# Mutating a minibinder against a DUF4864 protein

Our target was a DUF4864 domain-containing protein from Neisseriales.

Target sequence: MRKIVTFLIIIYSTNALALAREFPANTIFAILKSVNYPQITIQEIPSNWGSSMLGLFFLSSATMQMTPASILRDQNNNNQVQNYIYNIINQPVAIQPDYQGRVWLIWYLTDEETHWIINNKYNIWK

Starting binder: SLKDLFERLGEAMDEAAESYSFKEMNDVFELLQKYLKLGGAEKLAEVLDSGASPKDFVDMMLKVPKKRKAAGDDSPESLEALVEEEAQELIAQQ

Every structure and binding outcome here came from computation, not experiment.

## Glu7 to Phe, Asp14 to Ile, Glu30 to His

This variant looked like a better predicted binder than the start and became our template, the design we built on. In binder helix 1, Phe7 kept contact with target Leu54, while Ile14 traded hydrogen bonds to the backbone of target Trp49 and Gly50 for nonpolar contact. In helix 2, His30 kept the hydrogen bond to target Asn90 and added one to Lys33. No single mutation could claim the credit.

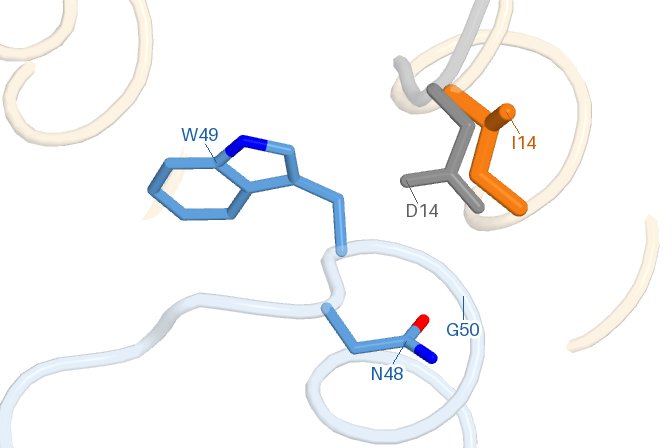
Asp14 to Ile beside target Asn48, Trp49 and Gly50, with the old side chain gray, the new one orange and target residues blue. Throughout, dashed lines are the polar contacts of just the one model drawn; some don't hold up in repeat predictions, and the text doesn't count them.

## Ala17 to His

With this mutation, binding was expected to go down. Ala17, in helix 1, only grazed target Trp49, whereas histidine rested against it. That added contact did not explain the loss, and we kept the template.

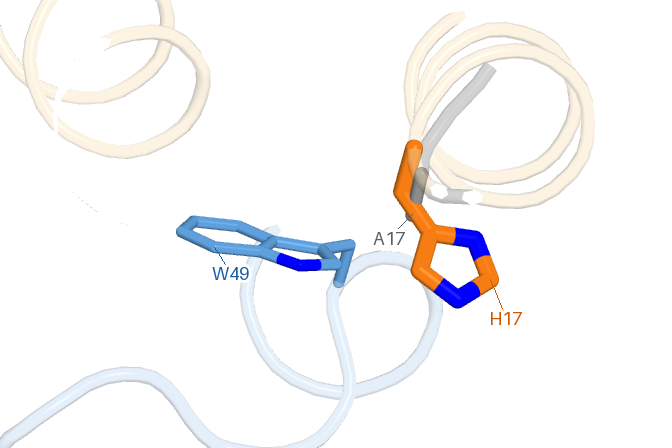
Ala17 to His beside target Trp49.

## Phe6 to His, Phe22 to Met, Leu32 to Met

These mutations were predicted to weaken binding sharply, leaving no reliable complex. Phe6 had covered target Leu54, Leu56 and Phe57; Phe22 had sat among target Ile31, Ile45, Trp49, Thr114 and Ile118; and Leu32 had touched target Met53. Any of these hydrophobic contacts might have suffered.

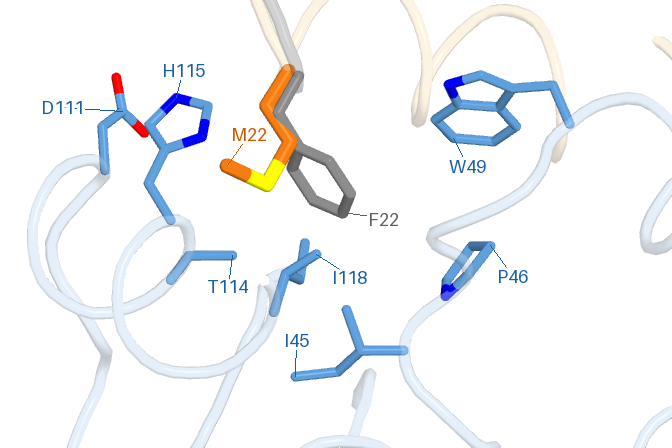
Phe22 to Met, laid onto the template's pose, near target Ile45, Trp49 and Ile118.

## Gln33 to Lys

With lysine here, the modelled binder held the target far less firmly, and its placement became uncertain. Binder Gln33, in helix 2, had hydrogen-bonded to the target's Lys33 and Gln43. A positive charge facing that target lysine probably brought repulsion.

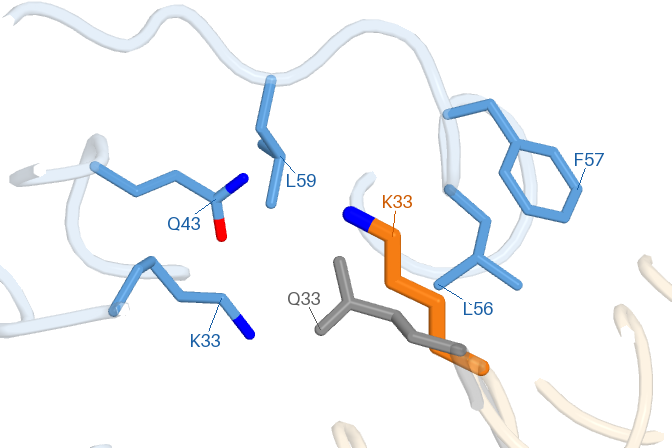
Binder Gln33 to Lys near target Lys33, Gln43 and Leu56.

## Asn26 to Ser

With serine, predicted binding weakened greatly, and no dependable arrangement emerged. Asn26, in helix 2, had hydrogen-bonded to the backbone of target Asn90. Serine may have been too short to reach it.

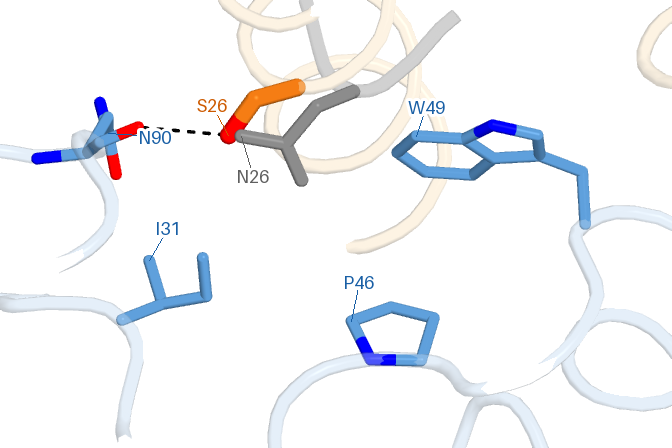
Asn26 to Ser near target Asn90.

## Asn26 to Gln

Our calculations indicated that glutamine also strongly disfavored complex formation, again without a trustworthy structure. It kept the amide but added a carbon. With shorter and longer side chains both faring badly, the bond to target Asn90 seemed to demand asparagine's geometry.

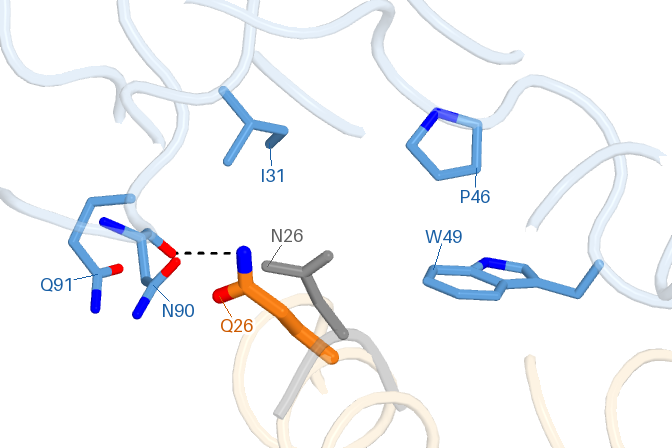
Asn26 to Gln near target Asn90 and Gln91.

## Lys3 to Gln, Lys23 to Arg, Lys37 to Phe

In this step, predicted binding looked neither better nor worse, so the template stayed. Binder position 3 still skimmed target Leu54, Arg23 brushed target Tyr108 as well as Gln91, and Phe37 leaned on target Phe57 as lysine had. Binder Leu36 gained contact with target Leu56, without evident benefit.

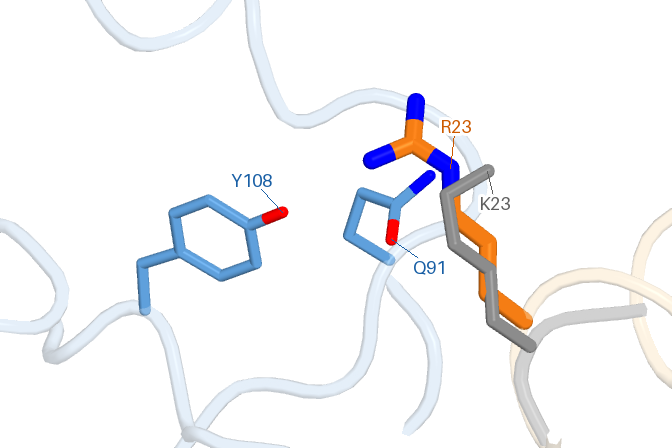
Lys23 to Arg beside target Gln91 and Tyr108.

## Gln33 to Tyr

With tyrosine, binding was expected to stay about flat. The ring gave up glutamine's hydrogen bonds but lay against target Lys33, Leu56 and Phe57, apparently an even trade. We kept glutamine, but this tolerance for bulk suggested that lysine's problem had been charge.

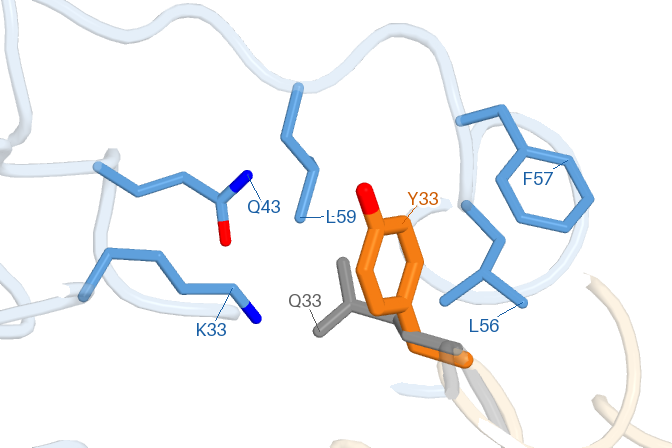
Binder Gln33 to Tyr near target Lys33, Leu56 and Phe57.

## Ile14 to Asn

This mutation was predicted to leave binding essentially unchanged. Asn14 hydrogen-bonded to target Asn48 and the backbone of Trp49 and Gly50, where isoleucine had offered nonpolar contact. Either chemistry seemed acceptable, and isoleucine stayed.

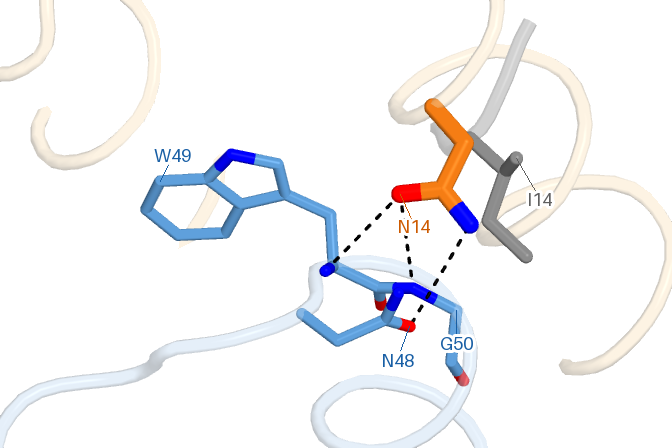
Ile14 to Asn beside target Asn48, Trp49 and Gly50.

## Phe6 to Trp, Gly10 to Thr, Phe22 to Trp

With these mutations, the modelled binder held on much less firmly and found no convincing position. All three added bulk, including at Gly10 in helix 1, which had lain just within reach of target Trp49, Gly50 and Met53. Crowding was plausible, but this step could not locate it.

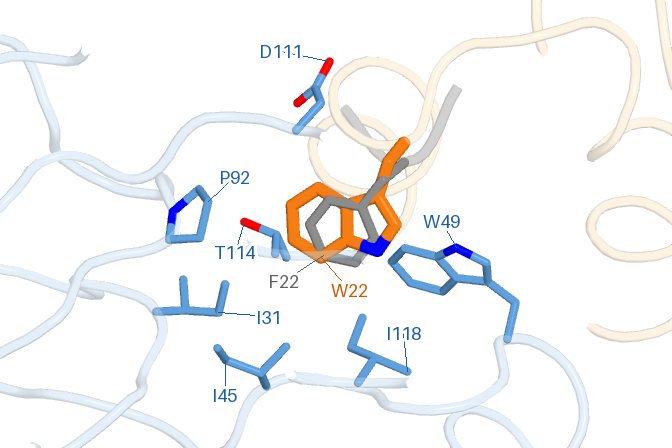
Phe22 to Trp near target Ile31, Ile45, Trp49 and Ile118.

## Phe29 to Ala

With alanine, predicted binding fell steeply, and the complex could not be modelled reliably. Phe29, in helix 2, had nestled among target Pro46, Trp49, Ser52, Met53, Leu56 and Leu59. Removing its ring presumably hollowed out the hydrophobic center of the interface.

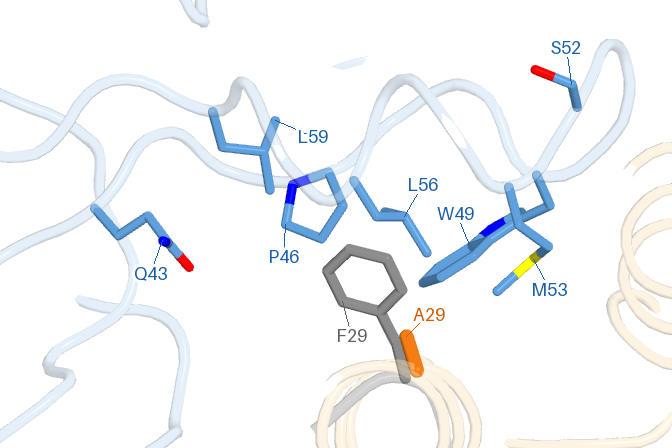
Phe29 to Ala near target Pro46, Trp49, Met53 and Leu56.

## Met13 to Trp

Our calculations indicated that tryptophan strongly disfavored the complex, leaving its geometry unresolved. Flexible Met13, in helix 1, had lain against target Trp49. A large, rigid ring probably could not fit that space.

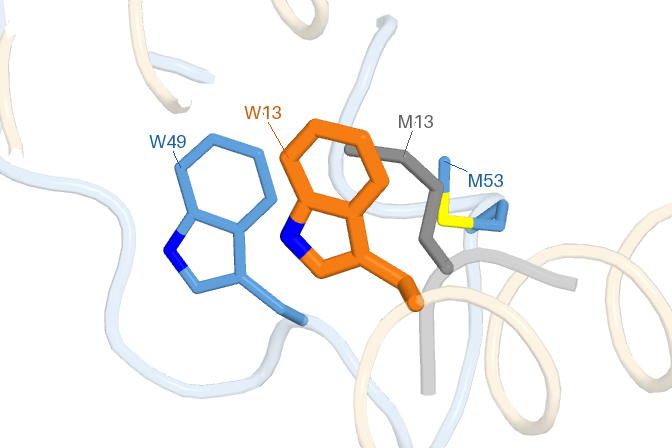
Met13 to Trp near target Trp49 and Met53.

## Leu32 to Ser

This variant looked like a worse predicted binder than the template. Leu32, in helix 2, had pressed against target Met53, which serine scarcely reached, and binder Phe6 also lost target Leu56. A small polar group seemed poor cover for this greasy surface.

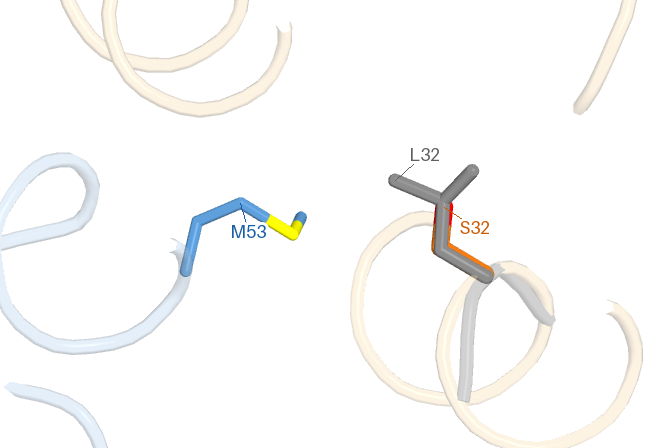
Leu32 to Ser beside target Met53.

## Phe6 to Gln

With glutamine, binding was expected to go up, and this variant became the template. Phenylalanine had made only nonpolar contacts, whereas Gln6 still touched target Leu54 and hydrogen-bonded to the backbone of Met53 and Leu54. Its amide probably satisfied exposed backbone groups at the end of that target helix. Elsewhere, binder Phe22 gained a backbone hydrogen bond to target Asp111.

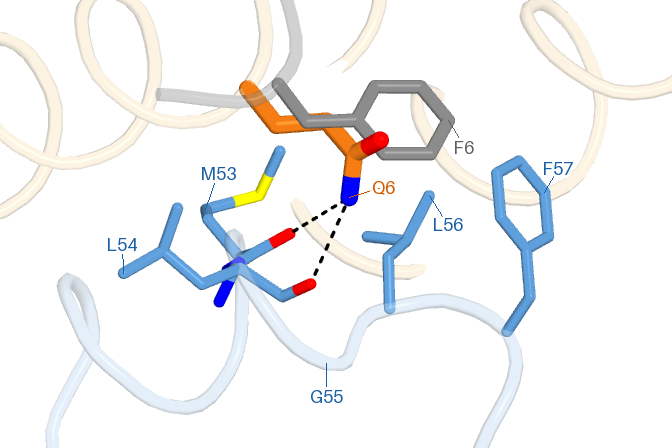
Phe6 to Gln beside target Met53, Leu54 and Phe57.

## Phe22 to Trp

On its own, this mutation was predicted to strengthen binding, and we carried it forward. Trp22, in helix 2, lost target Ile31 and the backbone bond to Asp111. It kept target Ile45, Trp49, Pro92, Thr114 and Ile118 and spread onto Asp111 and His115, likely filling the pocket better. Binder Asp27 also gained a hydrogen bond to target Gln91. The earlier loss involving Trp22 therefore probably reflected its companion mutations or the older template.

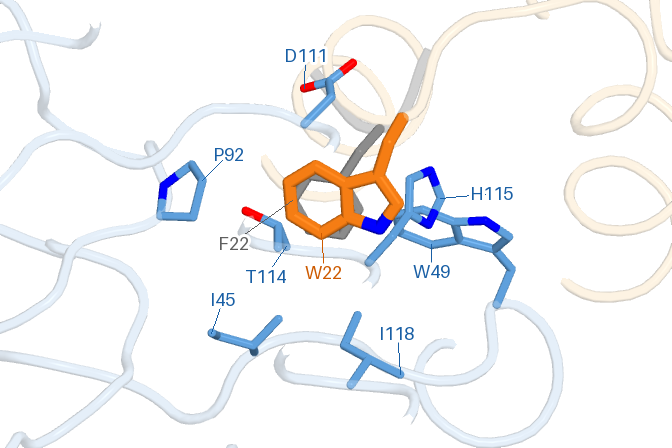
Phe22 to Trp among target Ile45, Trp49, Asp111, His115 and Ile118.

## Met25 to Phe

With phenylalanine, the modelled binder held the target far less firmly and had no well-defined placement. Met25, in helix 2, had flanked target Trp49. As at binder position 13, a stiff ring seemed unable to replace a pliable chain there.

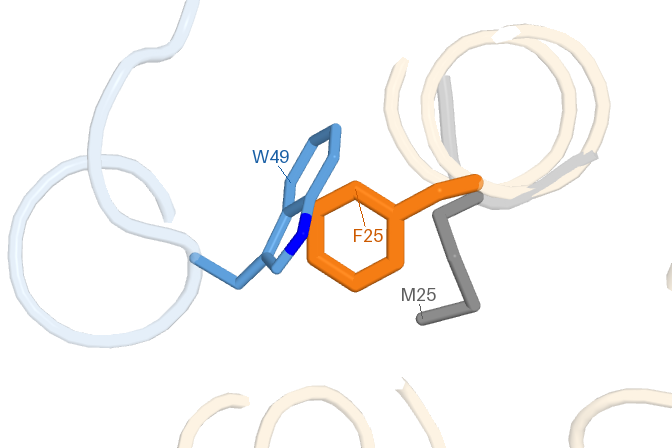
Met25 to Phe, laid onto the template's pose, beside target Trp49.

## Gln33 to Arg

With arginine, predicted binding weakened drastically, leaving no credible complex. Binder Gln33 had hydrogen-bonded to target Lys33, Gln43 and the backbone of Leu56. Arginine echoed lysine while neutral tyrosine had been tolerated, again suggesting repulsion from target Lys33.

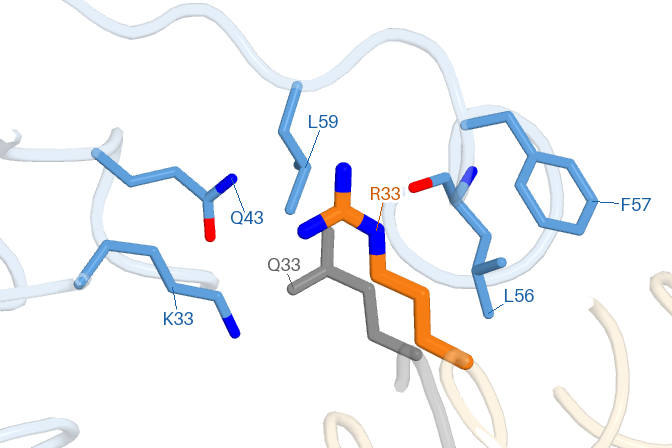
Binder Gln33 to Arg near target Lys33, Gln43 and Leu56.

## Trp22 to Thr

Our calculations indicated that threonine strongly disfavored complex formation, with no clear docking arrangement. Tryptophan had spanned the pocket between target Ile45, Trp49 and Ile118, which threonine presumably left largely empty. The template stayed.

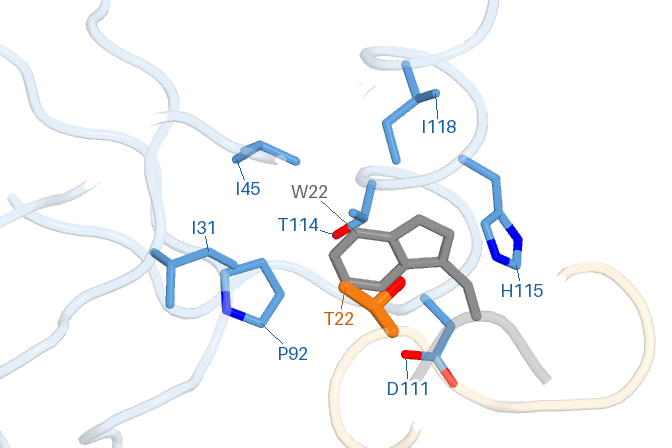
Trp22 to Thr near target Ile45, Pro92 and Ile118.

## What this target wanted

The best design carried Phe6 to Gln, Glu7 to Phe, Asp14 to Ile, Phe22 to Trp and Glu30 to His. It was predicted to bind far better than the start, with a confidently modelled interface.

Final binder: SLKDLQFRLGEAMIEAAESYSWKEMNDVFHLLQKYLKLGGAEKLAEVLDSGASPKDFVDMMLKVPKKRKAAGDDSPESLEALVEEEAQELIAQQ

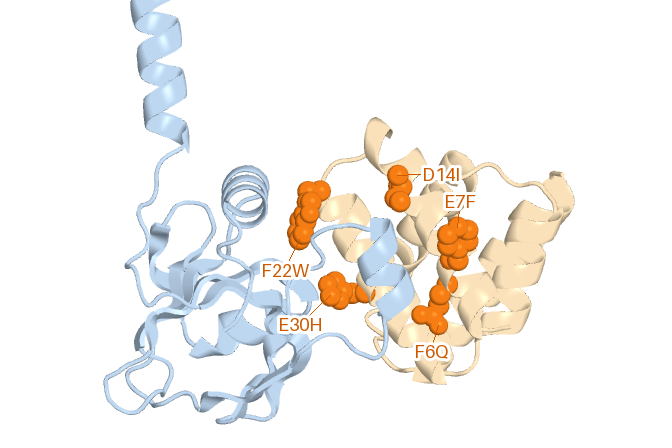
The final complex, with the target pale blue, the binder pale orange and side chains that differ from the start as orange spheres.

The predictions favored a hydrophobic core around target Trp49 and Met53: large aromatics at binder positions 22 and 29, flexible methionines at 13 and 25, and leucine at 32. Around it, they favored Gln6 and Asn26 for hydrogen bonds to the target backbone, and neutral glutamine or tyrosine at 33. Binder position 14 accepted isoleucine or asparagine, while Phe7 and His30 were never tested separately.

They disfavored small side chains at binder positions 22, 29 and 32, rings at 13, 17 and 25, a shorter or longer residue at 26, and positive charge facing target Lys33.